Substitutions in an antibody Fv against a bacterial CHC2-type zinc finger protein

The surface covered by the Fv spans helices, short strands and loops of a bacterial CHC2-type zinc finger domain-containing protein, mixing charged and hydrophobic side chains. All structures here are models, so every effect on binding is predicted rather than measured.

Target: MSLYFPAVWLDELRERADIIQVISAYVSLKKRGSKYVGLCPFHNEKTASFTVDADKQLYYCFGCKAGGSVIQFVMDIERMDFQEATKYLAEQFNIPLPKAQTPHPDELKRKSK

Starting Fv: VH: EVQLVQSGAEVKKPGASVKVSCKASGYTFTDNYSHWVRQAPGQGLEWMGRIRLKYGYTNYAQKFQGRVTMTRDTSISTAYMELSRLRSDDTAVYYCARWTLDYWGQGTLVTVSS VL: QSVLTQPPSVSEAPRQRVTISCSGSSSDGFFLGGHWYQQLPGKAPKLLIYYLDERPAGVSDRFSGSKSGTSASLAISGLQSEDEADYYCAALDERQFAWVFGGGTKLTVL

Backbone model:
């Protein structure tokens, strides 16, 4: 059963689930100013090209061009869909899920593998 | 040298399906996404969906749910987009693009006419 | 679905600076990143700027990106006739995990 996540609730999730804190569980990061750099977990490389931008709350890899928000990172690293990744982050940061409700009509029409 | 080479132009009748291929080279195919974007004549860019090439997971734009299927064959570094139940307003150039849309194929014109 | 709004056209004289804006619909509230693409007539789009202000190798420093409030902006300085093209912004809609393009801006160099 998919949940509908209100915009204000997602904003709280993104504030609480700091991308540096989340990604640091998977990637050894070195601080370089407002950015953090490490080896990309999504492709093999010997030169660090994986960057996490604390101000933008985004990651990107100059080598393989993977990138996105903390939610996208969890989707890719844990092989989760949006619903699963969002619930995973909420649990990790002790954010109560929204009350169960009828899925948004647009979400009922979506198909993903 | 990253390259994305697409299959050739196609002419289809309404109700048919089309499958466009996109062969990648110059990077590790399975570390990436393949995106599909179309552009009707004289119109803007329209994102259709993406596929996570290692695992096959897809996200489709709501407009194309139920009509589009994106697949890949990792043994030949090739992504595919199939659009079914074609209609005249599906006439467009179809592009494949890598992950954050940084490299694009040359485009494949699909013409749907009666 | 999320909408990105761009002016349909902008124009400016050679060697001057032009700015193209891109703003998201507040009803969706989920835009991340500001990416910019140049499309010359008959060509595939070319990435100019990603994640608001990052420039790929090989893209002239006459192209720059920035954020203004909730809007992204592309600036082109030292305008040249070869800059005449369509320019698209793009962003990720986090709710749908779907990419969204703006409607495009035609740049004319007078």
């Amino acid at each position: 059963m998919s949940l509908y996540f209100p915009a204000v609730w997602l904003d709280e999730l993104r504030e609480r689930a700091d991308i540096i804190q989340v990604i640091s569980a998977y990637v050894s990061l070195k601080k370089r100013g407002s950015k953090y750099v490490g080896l990309c977990p999504f492709h093999n490389e010997k030169t660090a090209s994986f960057t996490v931008d604390a101000d933008k709350q985004l990651y990107y890899c100059f080598g393989c061009k993977a990138g996105g928000s903390v939610i996208q990172f969890v989707m890719d690293i844990e092989r989760m869909d949006f619903q699963e990744a969002t619930k995973y982050l909420a649990e990790q940061f002790n954010i109560p899920l929204p009350k169960a409700q009828t899925p948004h009509p647009d979400e009922l029409k979506r198909k993903s593998k | 040298e990253v390259q994305l080479v697409q299959s050739g132009a196609e002419v289809k009748k309404p109700g048919a399906s089309v499958k466009v291929s996109c062969k990648a080279s110059g990077y590790t195919f399975t570390d990436n996404y393949s995106h599909w974007v179309r552009q009707a004549p004289g119109q803007g860019l329209e994102w259709m969906g993406r596929i996570r090439l290692k695992y096959g997971y897809t996200n489709y734009a709501q407009k194309f749910q139920g009509r589009v299927t994106m697949t890949r064959d990792t043994s030949i570094s090739t992504a595919y987009m199939e659009l079914s139940r074609l209609r005249s307003d599906d006439t467009a150039v179809y592009y494949c693009a890598r992950w954050t849309l940084d490299y694009w194929g040359q485009g494949t014109l699909v013409t749907v006419s009666s | 679905q999320s909408v990105l709004t761009q002016p349909p056209s902008v124009s400016e004289a050679p060697r001057q600076r032009v700015t193209i804006s891109c703003s998201g619909s507040s009803s969706d509230g989920f835009f991340l990143g500001g990416h910019w693409y140049q499309q010359l007539p008959g060509k595939a789009p070319k990435l100019l700027i990603y994640y608001l202000d990052e420039r790929p190798a090989g893209v002239s420093d006459r192209f720059s990106g920035s954020k203004s409030g909730t809007s992204a902006s592309l600036a082109i300085s030292g305008l040249q006739s070869e800059d005449e093209a369509d320019y698209y912004c793009a962003a990720l809609d986090e709710r749908q995990f779907a990419w969204v393009f703006g409607g495009g801006t035609k740049l004319t160099v007078l």

Numbering is sequential along each chain. Antibody residues are marked VH or VL, and unmarked residues belong to the target. Each design is compared with the template, the best sequence so far. The first template is the starting Fv, which has no reliably modeled position on the target.

Design 1. VH D31H is predicted to be deleterious. An acid in CDR-H1 gives way to an imidazole ring, but neither version docks convincingly, so contacts cannot explain the result.

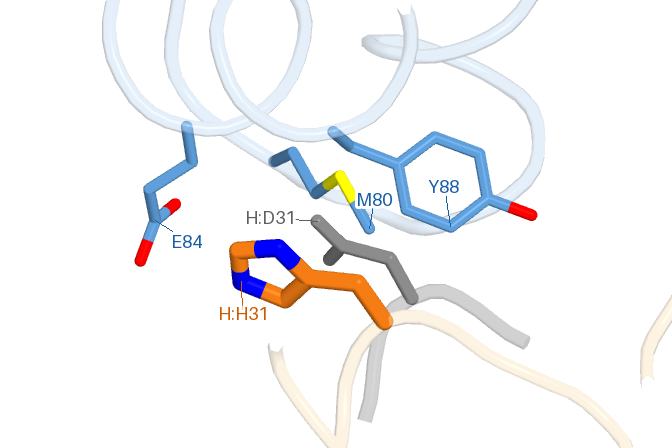
VH D31H near Met80, Glu84 and Tyr88, with the old binder laid onto the new pose; in close-ups the old side chain is gray, the new one orange and target residues blue. Here and below, any dashes link polar atoms that lie close in one sampled model; the description keeps to bonds found in a majority of the models.

Design 2. VH Y55R + VH R98K + VL D28Y + VL E94Q is disfavored by the calculation. Removing two acids and adding an arginine makes the loops more positive. Placement remains uncertain, and no single substitution can be blamed.

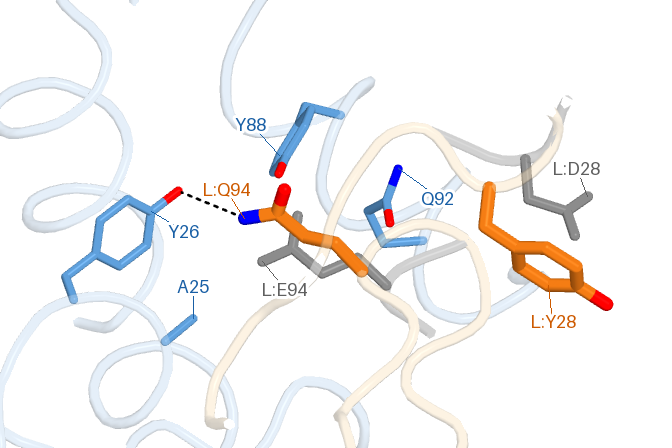
VL E94Q and VL D28Y with Ala25, Tyr26, Tyr88 and Gln92, the old binder laid onto the new pose.

Design 3. With VH Y57M + VL Y50F + VL D53R, computed binding goes down. Two tyrosine hydroxyls disappear and a CDR-L2 charge reverses, again without a dependable interface to interpret.

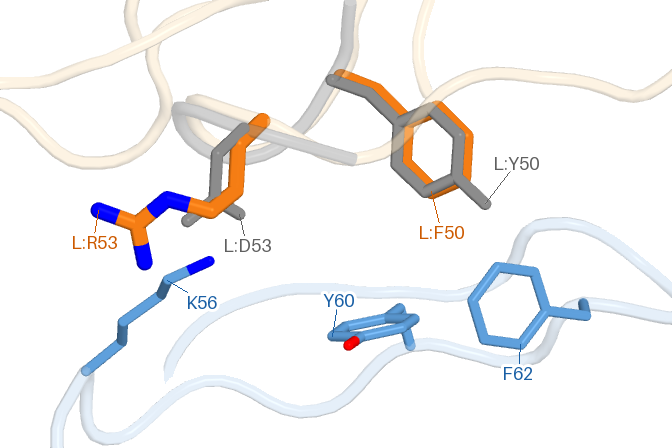
VL Y50F and VL D53R with Lys56, Tyr60 and Phe62.

Design 4. VH Y55D + VL G33A + VL Y50R + VL Y51S gives a predicted loss. Three aromatic rings become charged or polar groups, and a CDR-L1 glycine gains a methyl. The Fv still finds no clear site.

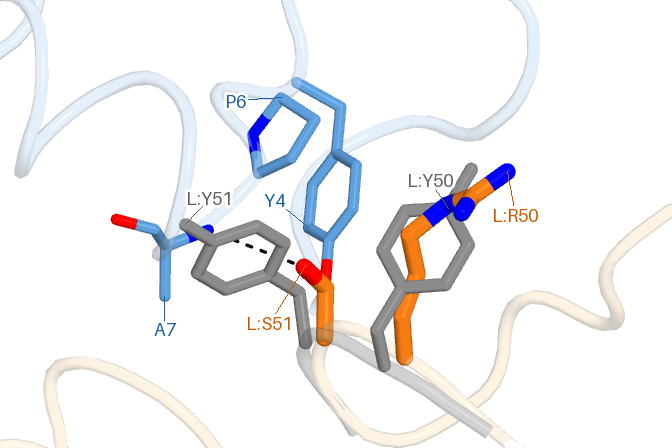
VL Y51S and VL Y50R with Tyr4, Pro6 and Ala7, the old binder laid onto the new pose.

Design 5. VL Y51V + VL F97Q is inferior by the score. It removes rings from CDR-L2 and CDR-L3, but the docking is too uncertain to show why that matters. The starting Fv remains the template.

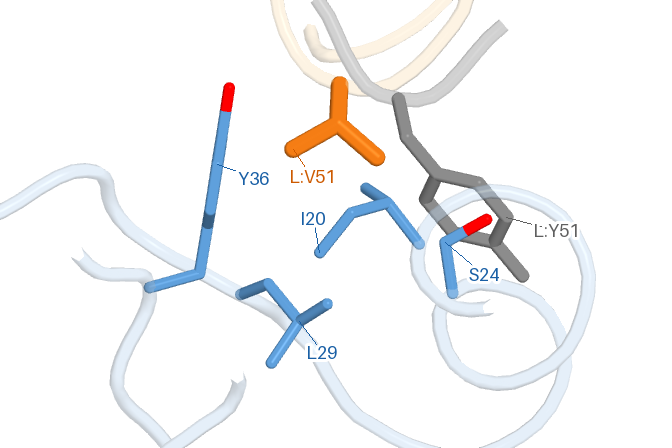
VL Y51V with Ile20, Ser24, Leu29 and Tyr36, the old binder laid onto the new pose.

Design 6. VL P56E brings a large predicted gain. The Fv now adopts a well-defined pose, in which VL Glu56 of CDR-L2 forms a salt bridge with Lys65. This charge pair plausibly anchors the complex, although removing proline may also free the loop. Because the substitution is made alone, it earns the credit, and this design becomes the template.

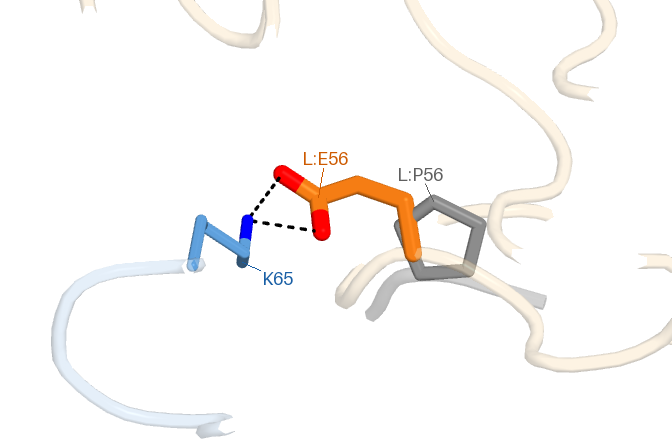
VL P56E with Lys65.

Design 7. VL L32R + VL Y51R is strongly disfavored by the calculation. In the template, VL Leu32 rests against Leu58, Gly68 and Ser69. VL Tyr51 lies against Leu58, Tyr60 and Gly67 and makes backbone-mediated hydrogen bonds with Lys56 and Gly67. With two arginines, the defined pose vanishes. Long, charged side chains probably suit this largely nonpolar patch poorly, though their separate effects are unknown.

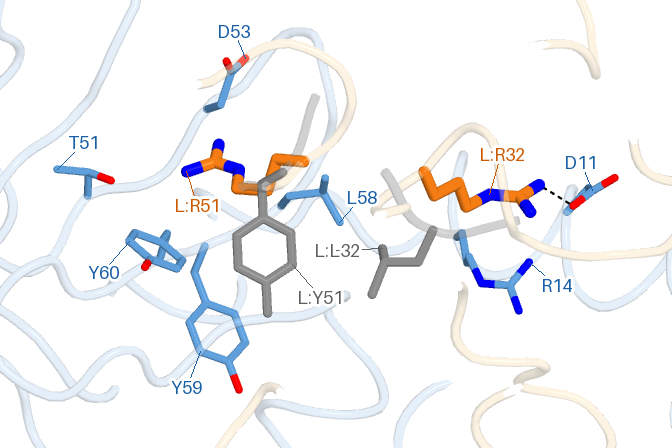
VL Y51R and VL L32R with target residues including Arg14, Asp53, Leu58 and Tyr60.

Design 8. VH D102S + VL G29N is predicted to be beneficial. VH Ser102 in CDR-H3 touches Lys65 as the aspartate did, and VL position 29 makes no lasting contact before or after. VL Asp28 even loses a hydrogen bond to Tyr4, so the contacts leave the gain unexplained. Both substitutions enter the template.

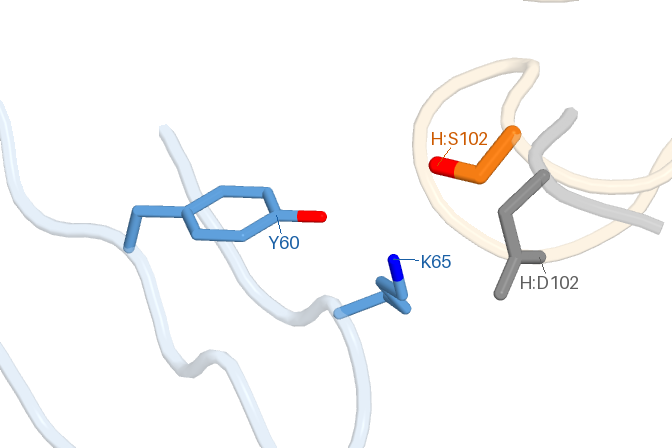
VH D102S with Tyr60 and Lys65.

Design 9. For VL L32I + VL E54K, computed binding goes down sharply. VL Leu32 contacts Arg14 in the current template, while VL Glu54 forms salt bridges with Lys35 and Lys56 despite lying near Asp53. After the change, the Fv cannot be placed reliably. Losing those bridges may be costly in this background, but the accompanying change in branching at VL position 32 prevents a firm assignment.

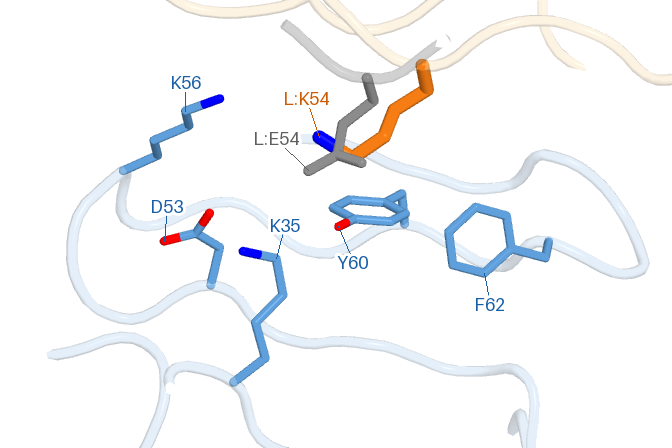
VL E54K with Lys35, Asp53, Lys56, Tyr60 and Phe62.

Design 10. VH Y55D + VL F30N + VL E54K + VL F97N is superior by the score, and the pose shifts. In CDR-H2, VH Asp55 forms a salt bridge with Arg79, which the tyrosine simply leaned against. VL Lys54 trades the glutamate's bridges for contact with Tyr60 and Phe62, rings that can accommodate a lysine's long chain. VL Asn97 keeps the phenylalanine's contact with Met75, gives up Phe82 and hydrogen-bonds to Gln72. VL position 30 makes no persistent contact in either form.

Elsewhere, CDR-H1 reaches His43, Asn44 and Cys64, while VH Tyr33 and VH Arg50 lose hydrogen bonds to Gln72 and VH Arg52 loses its bridge to Asp76. VH Y55D and VL E54K each appeared in an earlier predicted loss, so their value may depend on their neighbors and the pose. All four substitutions are carried forward.

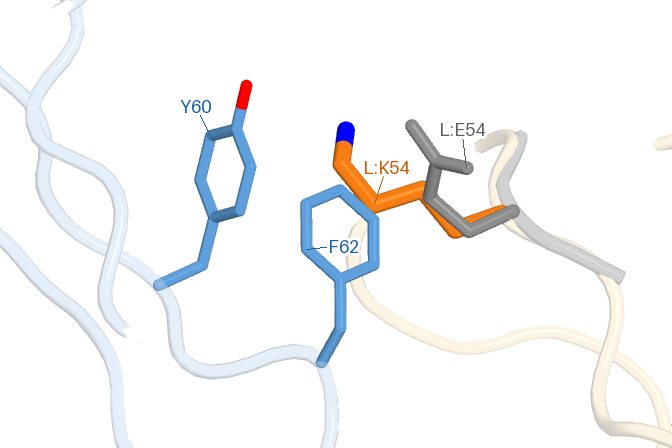
VL E54K with Tyr60 and Phe62, the old binder laid onto the new pose.

Design 11. VH T100D is predicted to be neutral. VH Thr100 hydrogen-bonds to the backbone of Cys64, Lys65 and Ala66, whereas the aspartate only lies against Lys65. Those bonds seem dispensable, or their loss is offset by placing an acid near the lysine. The template keeps threonine.

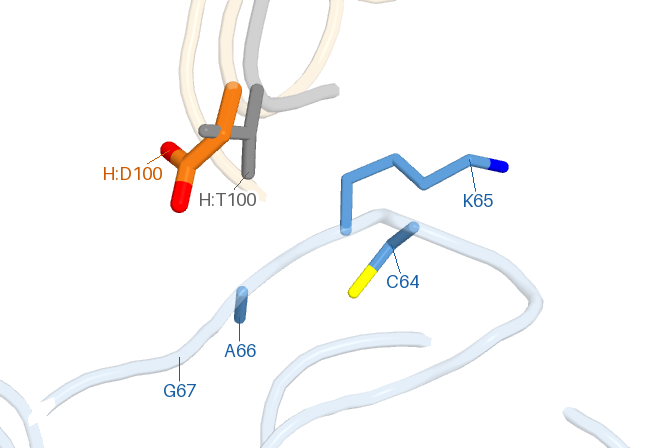
VH T100D with Cys64, Lys65, Ala66 and Gly67.

Design 12. VH L101P + VH S102D + VL L32I yields a predicted gain. The restored VH Asp102 forms a salt bridge with Lys65, which the serine only grazed. VL Ile32 settles against Leu58 and Gly68, where leucine merely brushed Leu58 and Ser69. VH position 101 stays clear of the target, though proline may stiffen CDR-H3.

VH Arg52 regains Asp76 and hydrogen-bonds to the Met75 backbone. VH Asn32 exchanges packing against Cys64 for a hydrogen bond to its backbone, and VH Asp31 draws back from His43 and Asn44. Given designs 8 and 9, neither the aspartate nor the isoleucine can be called a general improvement. The three together form the new template.

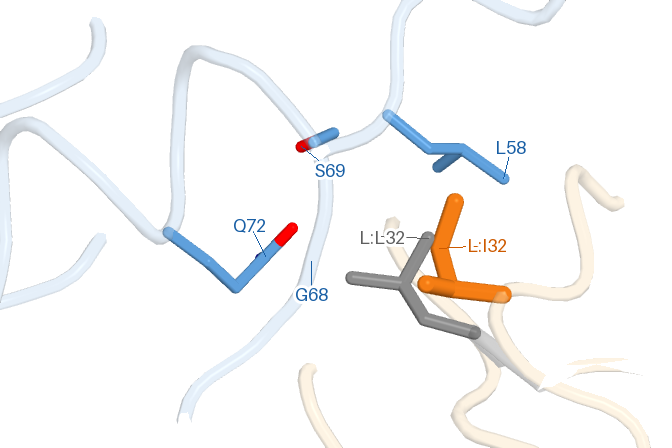
VL L32I with Leu58, Gly68, Ser69 and Gln72.

Design 13. VH W99D + VL F31L + VL L52N is predicted to be strongly deleterious. VH Trp99 covers Cys64 and Lys65, but the smaller aspartate reaches only Cys64. VL position 31 has no stable contact either way, and VL position 52 loses a marginal one with Lys56. VH Asp31 returns to His43 and Asn44, while VH Asn32 and VH Arg52 lose their newly gained bonds. Removal of the broad indole ring is a likely cause, though it is not tested alone.

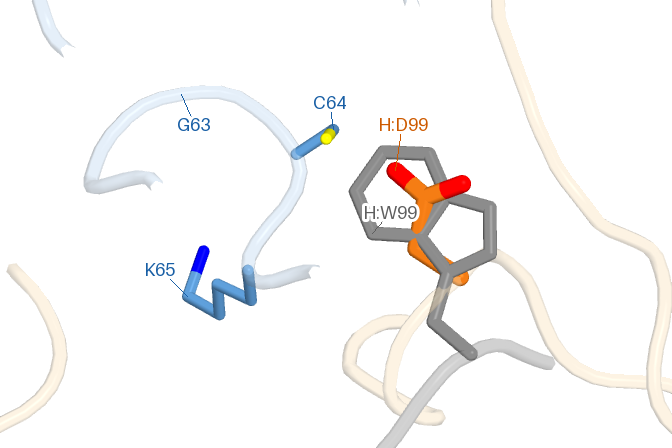
VH W99D with Gly63, Cys64 and Lys65.

Design 14. VH T100S leaves computed binding essentially unchanged. Serine, like threonine, sits against Lys65, and VL Lys54 adds a hydrogen bond to Tyr60. Together with design 11, this suggests that the position tolerates several small polar side chains. The template is retained.

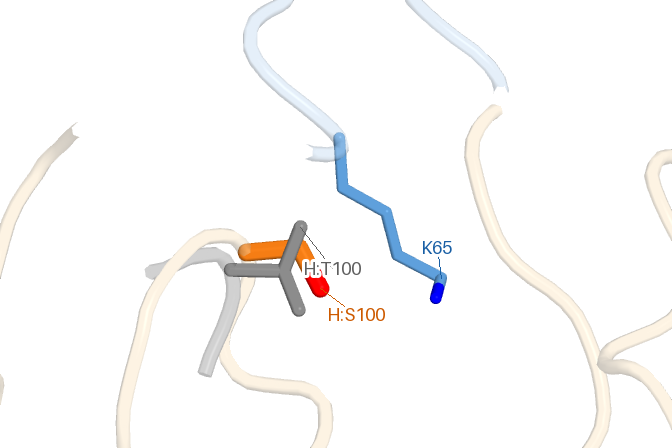
VH T100S with Lys65.

Design 15. VH D31N + VH Y57A + VL Y50K + VL R95V produces a large predicted loss. In the template, VH Asp31 skims Phe42 and His43, VH Tyr57 lies against Met75 and Asp81, and framework residue VL Tyr50 flanks Lys65. VL Arg95 hydrogen-bonds to Tyr4 and stretches along Tyr4, Ala7 and Leu10. The new design has no dependable pose. Shortening two contacting side chains and putting a lysine beside Lys65 could each contribute.

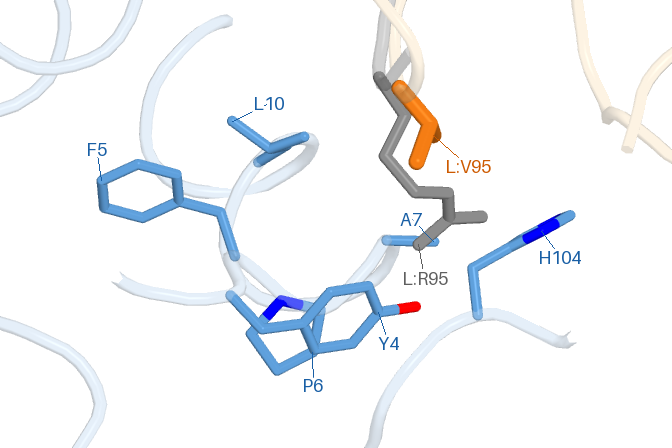
VL R95V with target residues including Tyr4, Ala7 and Leu10, the variant laid onto the earlier design's pose.

Design 12 is the best overall, with a confidently modeled interface and a large predicted gain over the start. It carries VH Y55D + VH L101P + VL G29N + VL F30N + VL L32I + VL E54K + VL P56E + VL F97N.

Final Fv: VH: EVQLVQSGAEVKKPGASVKVSCKASGYTFTDNYSHWVRQAPGQGLEWMGRIRLKDGYTNYAQKFQGRVTMTRDTSISTAYMELSRLRSDDTAVYYCARWTPDYWGQGTLVTVSS VL: QSVLTQPPSVSEAPRQRVTISCSGSSSDNNFIGGHWYQQLPGKAPKLLIYYLDKREAGVSDRFSGSKSGTSASLAISGLQSEDEADYYCAALDERQNAWVFGGGTKLTVL

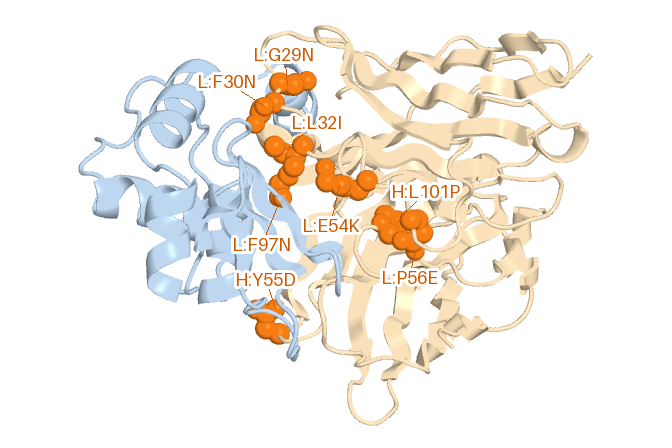
The final complex, with the target pale blue, the binder pale orange and side chains that differ from the start shown as orange spheres.

The predictions favor a binder that surrounds Lys65 with acids and aromatic rings. VL Glu56 has the clearest support, joined in the final model by VH Asp102, VH Trp99 and VL Tyr50. A small polar residue suffices at VH position 100. On the patch formed by Leu58, Tyr60, Gly67 and Gly68, the models favor an aromatic at VL position 51 and a branched aliphatic at VL position 32.

Farther out, VH Arg52 pairs with Asp76, VL Glu94 pairs with Arg14, VH Tyr57 covers Met75, and the long VL Arg95 reaches Tyr4. These roles rest on modeled contacts rather than isolated substitutions. The calculation disfavors combinations that put arginines on the Leu58 patch, bring lysine to VL position 50, or shrink the large contacting side chains, and it suggests judging any substitution within its own template.